Mutations in a nanobody against a histidine kinase domain protein

The target is signal transduction histidine kinase dimerisation/phosphoacceptor domain-containing protein.

Target sequence: MKHEFVNPLKPIGYVEPEVLQHEAAVRLFIGRVATLVDELDSAARTVNADSPATARHLRLVSQQMSAMALTALETWPKGPRRS

Starting nanobody (VHH) sequence: AVQLQASGGGFVQPGGSLRLSCAASGFTFDYSAMGWFRQAPGKEREFVSAIRLSGDSTYYADSVKGRFTISRDNSKNTVYLQMNSLRAEDTATYYCARQQPRSLRLSPDEDEYDVWGQGTQVTVSS

A model of the two together, with the target as the first chain:
């Protein structure tokens, strides 16, 4: 069975997730969540004087998002060490 | 080891401008944050500004909003503080610091910062 190798279940150009650098994937996810958290916190500061209850809710959502991201960070395996 | 080096301080007249730099080594600019703090003689250290290193999210103390701009250049591992419309009350030693990523939130609390640079003096006087 030489020269007969085609995997029809693997699309051309597809790169499996485990081929991607694990550390880069974790950094991208955490960075995007952190940006959303920062935007929620900024919105909370903006409305705080006019609507303290709304500001408190925005901070609670941002805190829950940051906690979720930290949980994900703790449960994702660390990537290869740098050389 | 993580090291931070602040520079760019100096003597300036009221209304003038200065740009501080904080060069970092020993860690990757990613989802971490960095901040600027200042301490005038006889006063408590106070928060000035912070920035997310994986994006452009910023946080400013009310006393500097509109006059100071924090920015970053990840290719140079450097954070900047552009200070415009300087006032005598801005006179202080300015410190840059790295925030621990424990909460993933920009924080004005100096206890959240685990690595500190040496200060650079800013003096605003006529």
């Amino acid at each position: 069975m030489k020269h007969e190798f085609v995997n029809p279940l693997k699309p051309i150009g597809y790169v499996e997730p485990e081929v991607l650098q694990h550390e880069a994937a974790v950094r991208l996810f955490i960075g995007r969540v952190a940006t959303l958290v920062d935007e929620l916190d900024s919105a909370a500061r903006t409305v705080n004087a006019d609507s303290p209850a709304t500001a408190r809710h925005l901070r609670l959502v941002s805190q829950q998002m940051s906690a979720m991201a930290l949980t994900a960070l703790e449960t994702w395996p660390k990537g290869p060490r740098r050389s | 080891a993580v090291q931070l080096q602040a520079s760019g301080g100096g003597f300036v007249q009221p209304g003038g401008s200065l740009r501080l730099s904080c060069a970092a080594s020993g860690f990757t600019f990613d989802y971490s944050a960095m901040g600027w703090f200042r301490q005038a003689p006889g006063k408590e250290r106070e928060f000035v500004s912070a920035i997310r290193l994986s994006g452009d999210s910023t946080y400013y103390a009310d006393s500097v909003k509109g006059r100071f701009t924090i920015s970053r250049d990840n290719s140079k591992n450097t954070v900047y503080l552009q200070m415009n419309s300087l006032r005598a009350e801005d006179t202080a030693t300015y410190y840059c610091a790295r925030q621990q990523p424990r909460s993933l939130r920009l924080s004005p609390d100096e206890d959240e910062y685990d690595v500190w640079g040496q200060g650079t003096q800013v003096t605003v006087s006529s």

Every structure and effect on binding described here is a computed estimate, presumably a reasonable one, and none has been measured.

1. Against the target, S57A+Y59Q makes for a worse predicted binder. In CDR2 of the starting binder, Ser57 hydrogen-bonds to target Asp38 and Tyr59 rests against target Arg45. Alanine has no hydroxyl to offer, and glutamine lacks the flat ring that suits an arginine neighbor. The mutant cannot be placed reliably on the target, and either loss could be responsible. The starting design remains the running best.

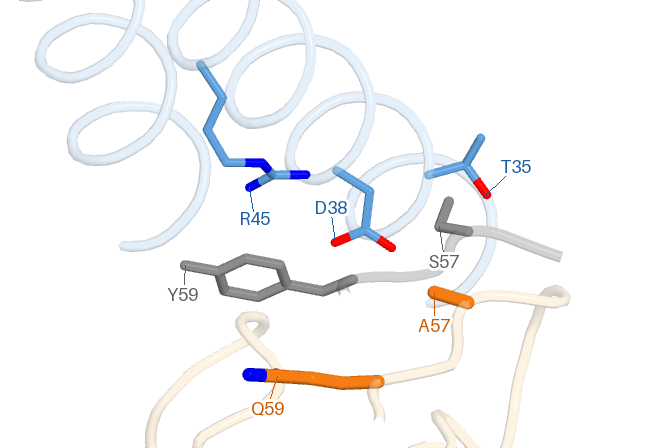
S57A+Y59Q near target Thr35, Asp38 and Arg45, with old side chains in gray, new ones in orange and target residues in blue. In every panel, a dashed line is a polar contact in that particular model; a bond that most other predictions lack is treated as absent in the text.

2. Per the model, S103G+R105L probably impairs recognition of the target severely. In the binder's CDR3, Ser103 makes a backbone hydrogen bond with target Ser66. Binder Arg105 lies along target Val37 and Ser66, forms a salt bridge with Asp41 and hydrogen-bonds to Ser62. Leucine can make neither polar contact, and glycine may loosen the loop. No dependable complex emerges, and both mutations are dropped.

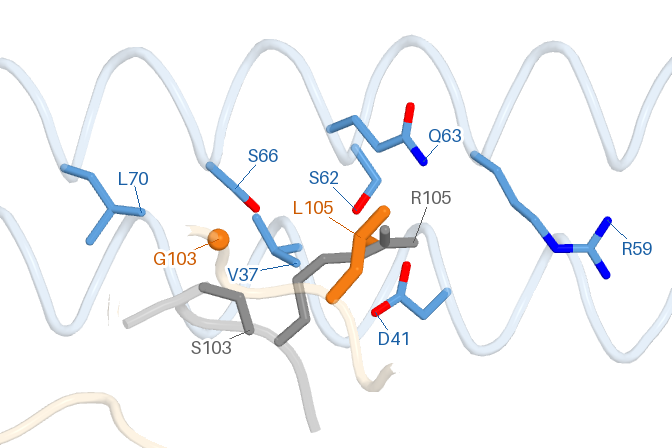
S103G+R105L among target residues including Val37, Asp41, Ser62 and Ser66.

3. The sequence containing T28V+S57H is predicted to bind the target much more loosely. Binder Thr28, in CDR1, only grazes target Arg27, whereas binder Ser57 sits snugly against target Asp38. A histidine ring may be too large for that spot, although the mutant's placement is uncertain and the two effects cannot be separated.

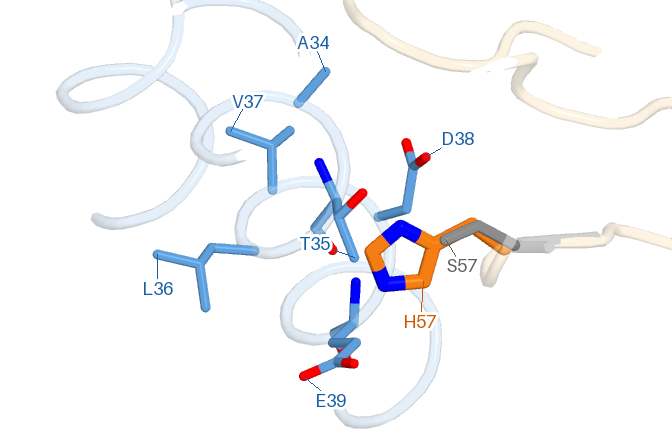
S57H laid onto the earlier design's pose, beside target Ala34 through Glu39.

4. R52D in the binder, compared with the running best, produces far looser predicted binding. Arg52, in CDR2, leans on target Ala34 and forms a salt bridge with target Asp38. Aspartate shortens the side chain and turns that attraction into a likely repulsion, and the model finds no convincing way to seat the binder. Since this mutation comes alone, it points directly to the importance of Arg52.

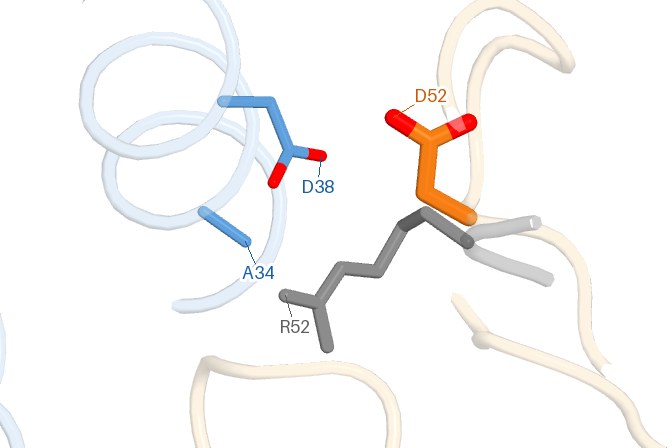
R52D with target Ala34 and Asp38.

5. S57L+S103N is expected to leave the binder holding the target far less tightly. Leucine replaces the hydroxyl that binder Ser57 offers target Asp38 with a larger nonpolar group, a poor partner for a carboxylate. Binder Ser103 meets target Ser66 through a backbone bond, which asparagine could in principle keep. That casts more suspicion on S57L, but there is no trustworthy structure to check.

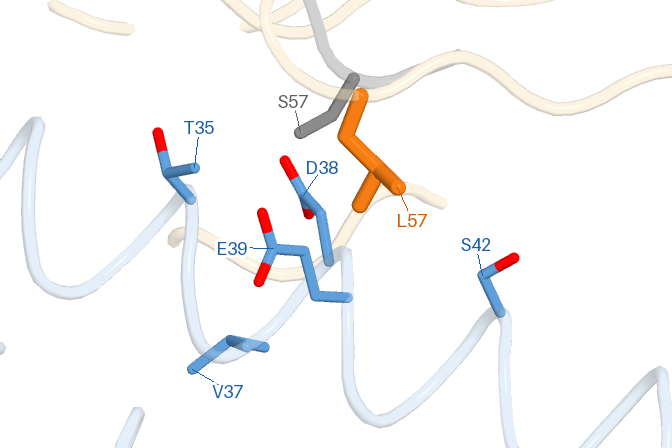
S57L laid onto the earlier design's pose, near target Thr35, Asp38 and Ser42.

6. Relative to the running best, R105H is likely to be about neutral for predicted binding. Binder His105 keeps contact with target Val37, Ser62 and Ser66, adds Gln63, and replaces the salt bridge to Asp41 with a hydrogen bond. Neighboring binder Leu104 leaves target Ala69, meets Val33 and Ala34, and gains a backbone hydrogen bond with Ser66. A side chain that still hydrogen-bonds to target Asp41 and Ser62 seems sufficient here. With no clear gain, Arg105 stays in the binder.

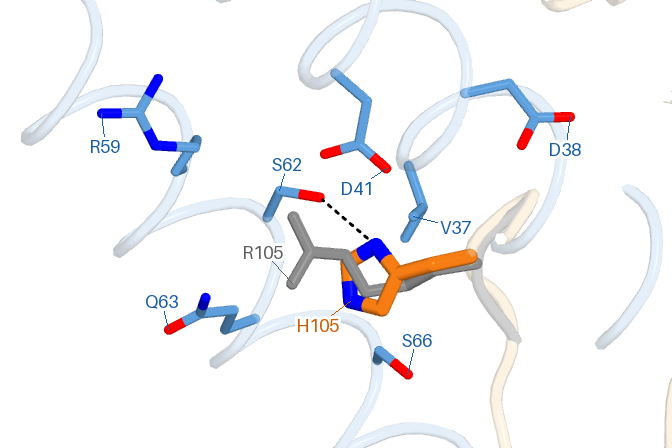
R105H among target residues including Val37, Asp41, Ser62, Gln63 and Ser66.

7. Against the target, S57A+L106D makes for a much worse binder in the model. Binder Ser57 and Leu106, the latter in CDR3, both touch target Asp38. The mutations remove a hydrogen bond to that carboxylate and introduce a negative charge nearby, which plausibly explains why no well-defined complex is predicted.

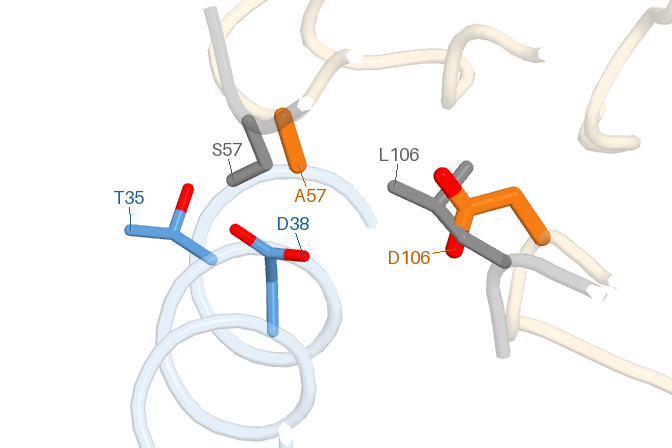
S57A+L106D with target Thr35 and Asp38.

8. Per the model, S103F probably leaves recognition of the target about intact. The backbone hydrogen bond between binder Ser103 and target Ser66 disappears, and Phe103 finds no lasting partner. That bond therefore looks dispensable, and the ring brings no evident benefit. The starting design is still the running best.

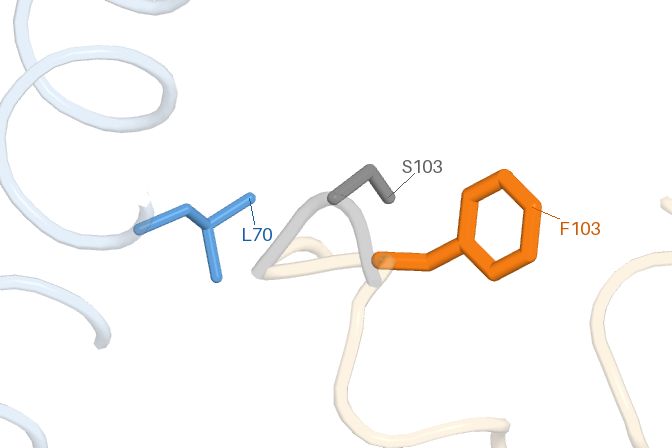
S103F with target Leu70.

9. The sequence containing Y31R+R102N is computed to bind far more loosely. Binder Tyr31, in CDR1, lies against target Arg27 and Ile30, while binder Arg102, in CDR3, just brushes target Leu70. Arginine at position 31 gives up the aromatic face and may be repelled by target Arg27. The mutant's binding mode is unresolved, and R102N may also contribute.

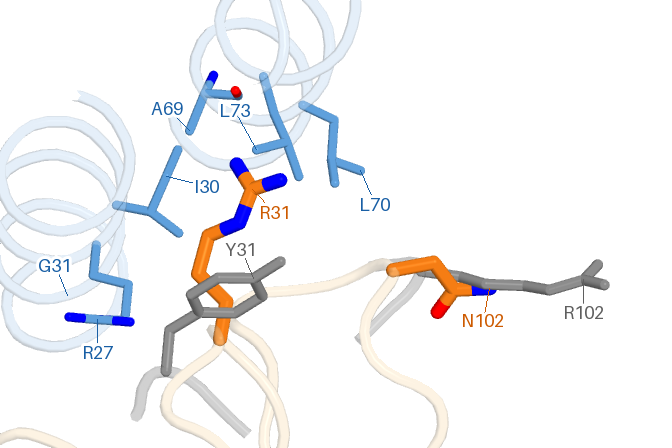
Y31R+R102N laid onto the earlier design's pose, near target Arg27, Ile30, Leu70 and Leu73.

10. Compared with the running best, S103Q+R105V produces much looser modelled binding. The complex is too uncertain to show new contacts, but valine cannot replace the polar bonds from binder Arg105 to target Asp41 and Ser62. Both mutants with a nonpolar residue at binder position 105 fare badly while histidine is tolerated, suggesting that those bonds matter. Each also changes position 103, however.

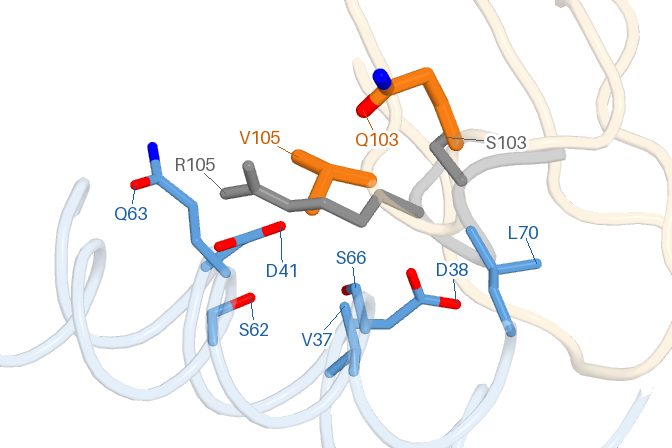
S103Q+R105V among target residues including Val37, Asp41, Ser62 and Ser66.

11. S103V is predicted to leave the binder holding the target more tightly. Binder Val103 loses the backbone bond with target Ser66 and makes no persistent contact itself, but binder Arg102 gains a salt bridge with target Glu74. The benefit seems indirect: a β-branched side chain restricts the backbone and may favor a useful shape of CDR3. This mutant becomes the running best.

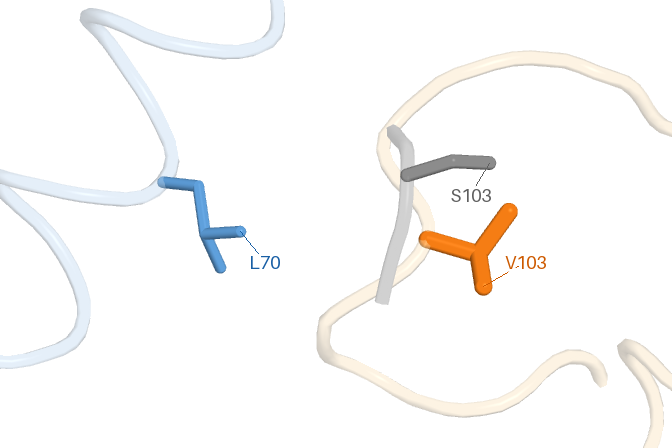
S103V with target Leu70.

12. Relative to the new running best, P101S+R102P is likely very detrimental to predicted binding. In CDR3, binder Pro101 only skims target Leu73, but binder Arg102 now rests on target Leu70 and pairs with Glu74. Shifting the proline along by a residue removes the arginine and changes where the loop is rigid. Either could explain why the mutant finds no settled position.

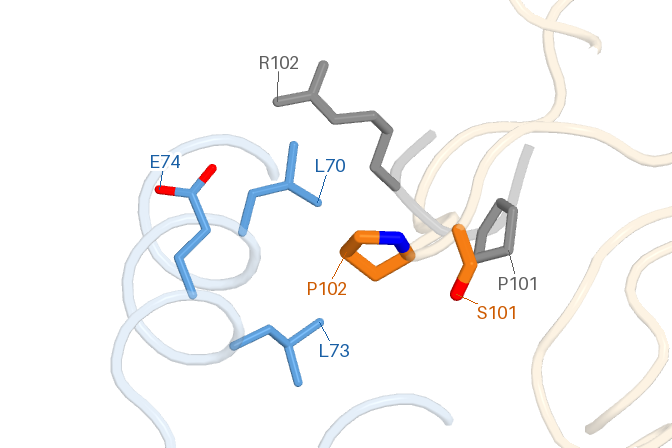
P101S+R102P with target Leu70, Leu73 and Glu74.

13. Against the target, S54T+R102F makes for a far worse predicted binder. Binder Ser54, in CDR2, has only a glancing contact with target Gly31. Phenylalanine at binder position 102 could cover target Leu70 but cannot pair with Glu74. The lost charge may be the cost, or threonine may crowd the target helix, and the prediction is too unsure of the geometry to decide.

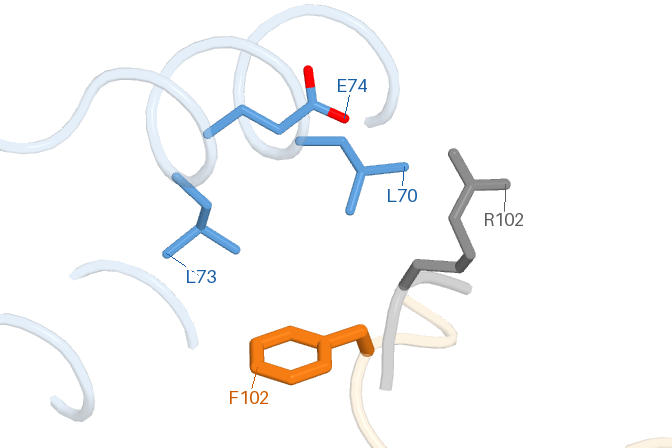
R102F with target Leu70, Leu73 and Glu74.

14. Per the model, R102N+L104S probably impairs recognition of the target greatly. Binder Leu104 occupies a nonpolar patch formed by target Ile30, Ala69 and Leu70, which small, polar serine would cover poorly. Asparagine also removes the charge that binder Arg102 presents to target Glu74. No credible arrangement is predicted, and neither mutation can be blamed alone.

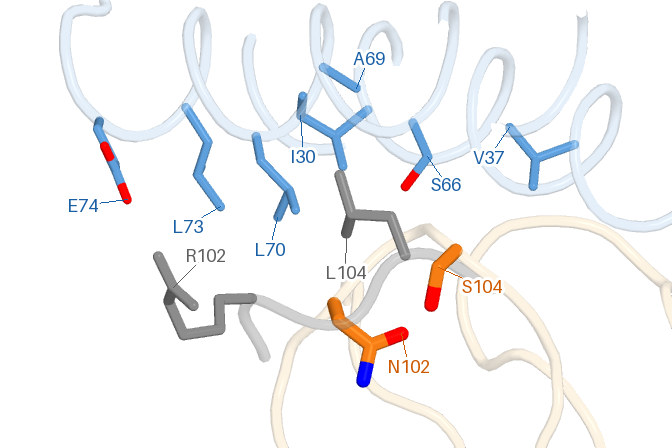
R102N+L104S among target residues including Ile30, Ala69, Leu70 and Glu74.

15. The sequence containing Q99F+R102P is expected to bind much more loosely. Binder Gln99, in CDR3, has no regular contact with the target, so phenylalanine there might act through the loop's shape. Proline again removes the side chain that reaches target Leu70 and Glu74, and it constrains the backbone. The mutant's placement is unreliable, and the S103V design remains the running best.

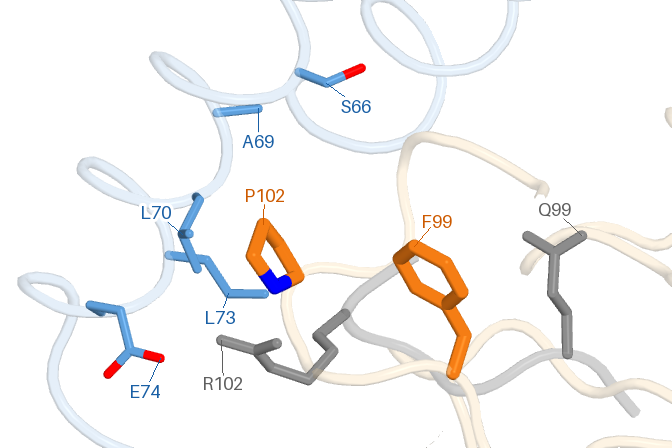
Q99F+R102P with target Ser66, Ala69, Leu70, Leu73 and Glu74.

16. D56G+P101R in the binder, compared with the running best, produces tighter predicted binding. Position 56, in CDR2, makes no consistent target contact before or after. Binder Arg101 trades proline's faint touch on target Leu73 for a place near the like charge of target Arg27, so the contacts do not explain the gain. Greater loop freedom or a more positive binder facing the target's acidic residues might contribute. Both mutations are carried forward with S103V.

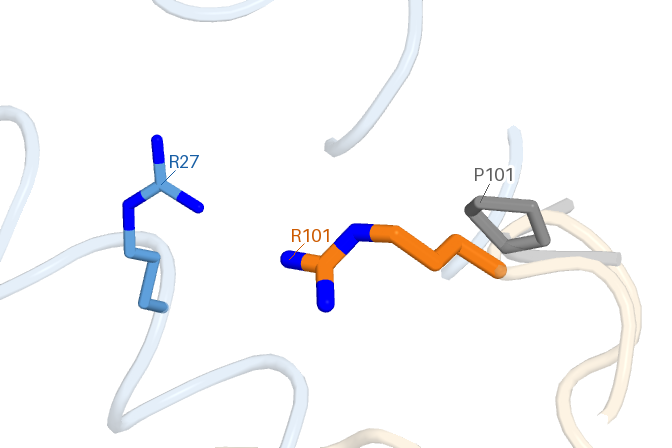
P101R with target Arg27.

17. Q100G+V103T probably leaves the binder holding the target more tightly, as modelled. Binder position 100, in CDR3, has no stable target contact as either residue. Binder Thr103 keeps valine's branched shape, adds a hydroxyl and hydrogen-bonds to target Ser66. Binder Leu104 gains a backbone bond with that serine, and binder Arg105 settles against target Gln63 and Ser66. In exchange, binder Tyr31 leaves target Leu73, and binder Arg102 releases target Leu70 and Glu74, so that salt bridge appears nonessential. Closer seating around target Ser66 may outweigh these losses, though neither mutation earns the credit alone. Both enter the running best.

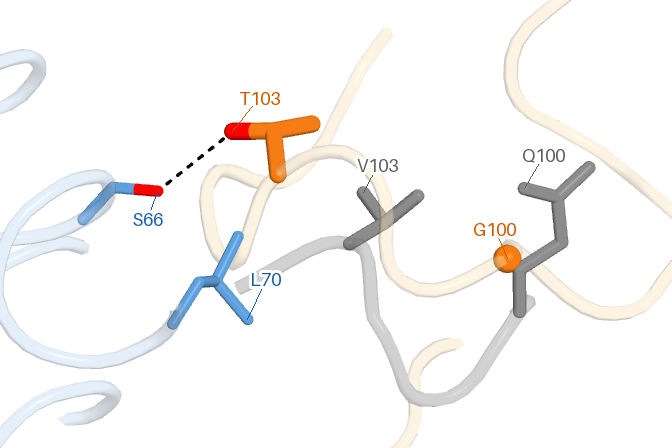
Q100G+V103T with target Ser66 and Leu70.

18. Relative to the running best, T103Y is predicted to be detrimental to binding. Binder Tyr103 loses threonine's hydrogen bond to target Ser66 and forms no durable replacement. Binder Leu104 gains contact with target Ala69 but loses its own backbone bond with Ser66. Together with the neutral phenylalanine mutant, this suggests that a compact, branched residue suits position 103 better than a ring. The binder keeps Thr103.

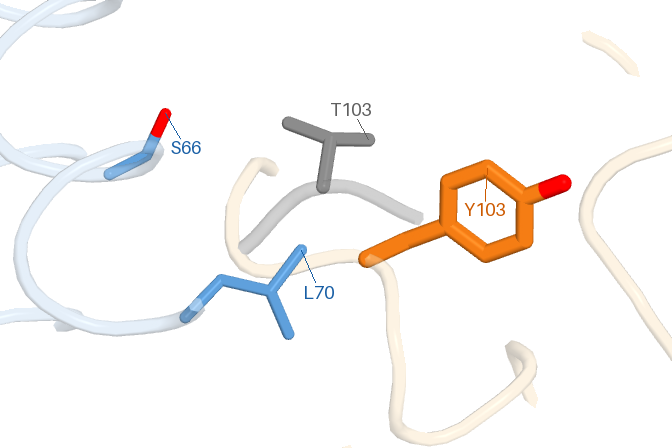
T103Y with target Ser66 and Leu70.

The overall best is mutant 17, which differs from the start by D56G+Q100G+P101R+S103T. It is predicted to be a far better binder than the starting design, and its interface is modelled with confidence.

Final sequence: AVQLQASGGGFVQPGGSLRLSCAASGFTFDYSAMGWFRQAPGKEREFVSAIRLSGGSTYYADSVKGRFTISRDNSKNTVYLQMNSLRAEDTATYYCARQGRRTLRLSPDEDEYDVWGQGTQVTVSS

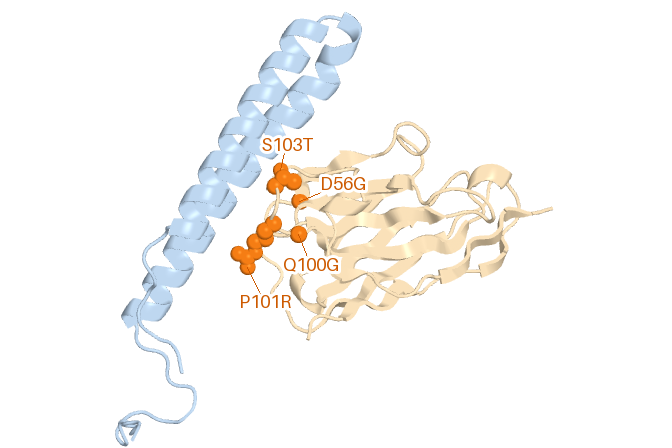
The whole final complex, with the target in pale blue, the binder in pale orange and side chains that differ from the start as orange spheres.

The predictions favor a binder that meets the acidic residues on the target's helices with positive charges and hydrogen-bond donors. Around target Asp38, that means arginine at binder position 52, a small hydroxyl side chain at 57 and leucine at 106. Binder position 105 needs to engage target Asp41 and Ser62, with arginine and histidine faring about equally. Nonpolar and aromatic contacts complete the site: binder Leu104 against target Ile30 and Leu70, binder Tyr31 against target Ile30, and binder Tyr59 against target Arg45.

At binder position 103, the predictions favor a small β-branched residue, with the best result coming from threonine alongside Gly100, Arg101 and Gly56. They most clearly disfavor an acid at position 52. Paired mutations give less certain warnings against an acid at 106, loss of serine at 57 or tyrosine at 59, nonpolar residues at 105, a small polar residue at 104 and arginine at 31. Binder Arg102 is also worth keeping: every mutant that replaces it fares far worse, although each carries a second mutation and the final contacts do not show why it would matter.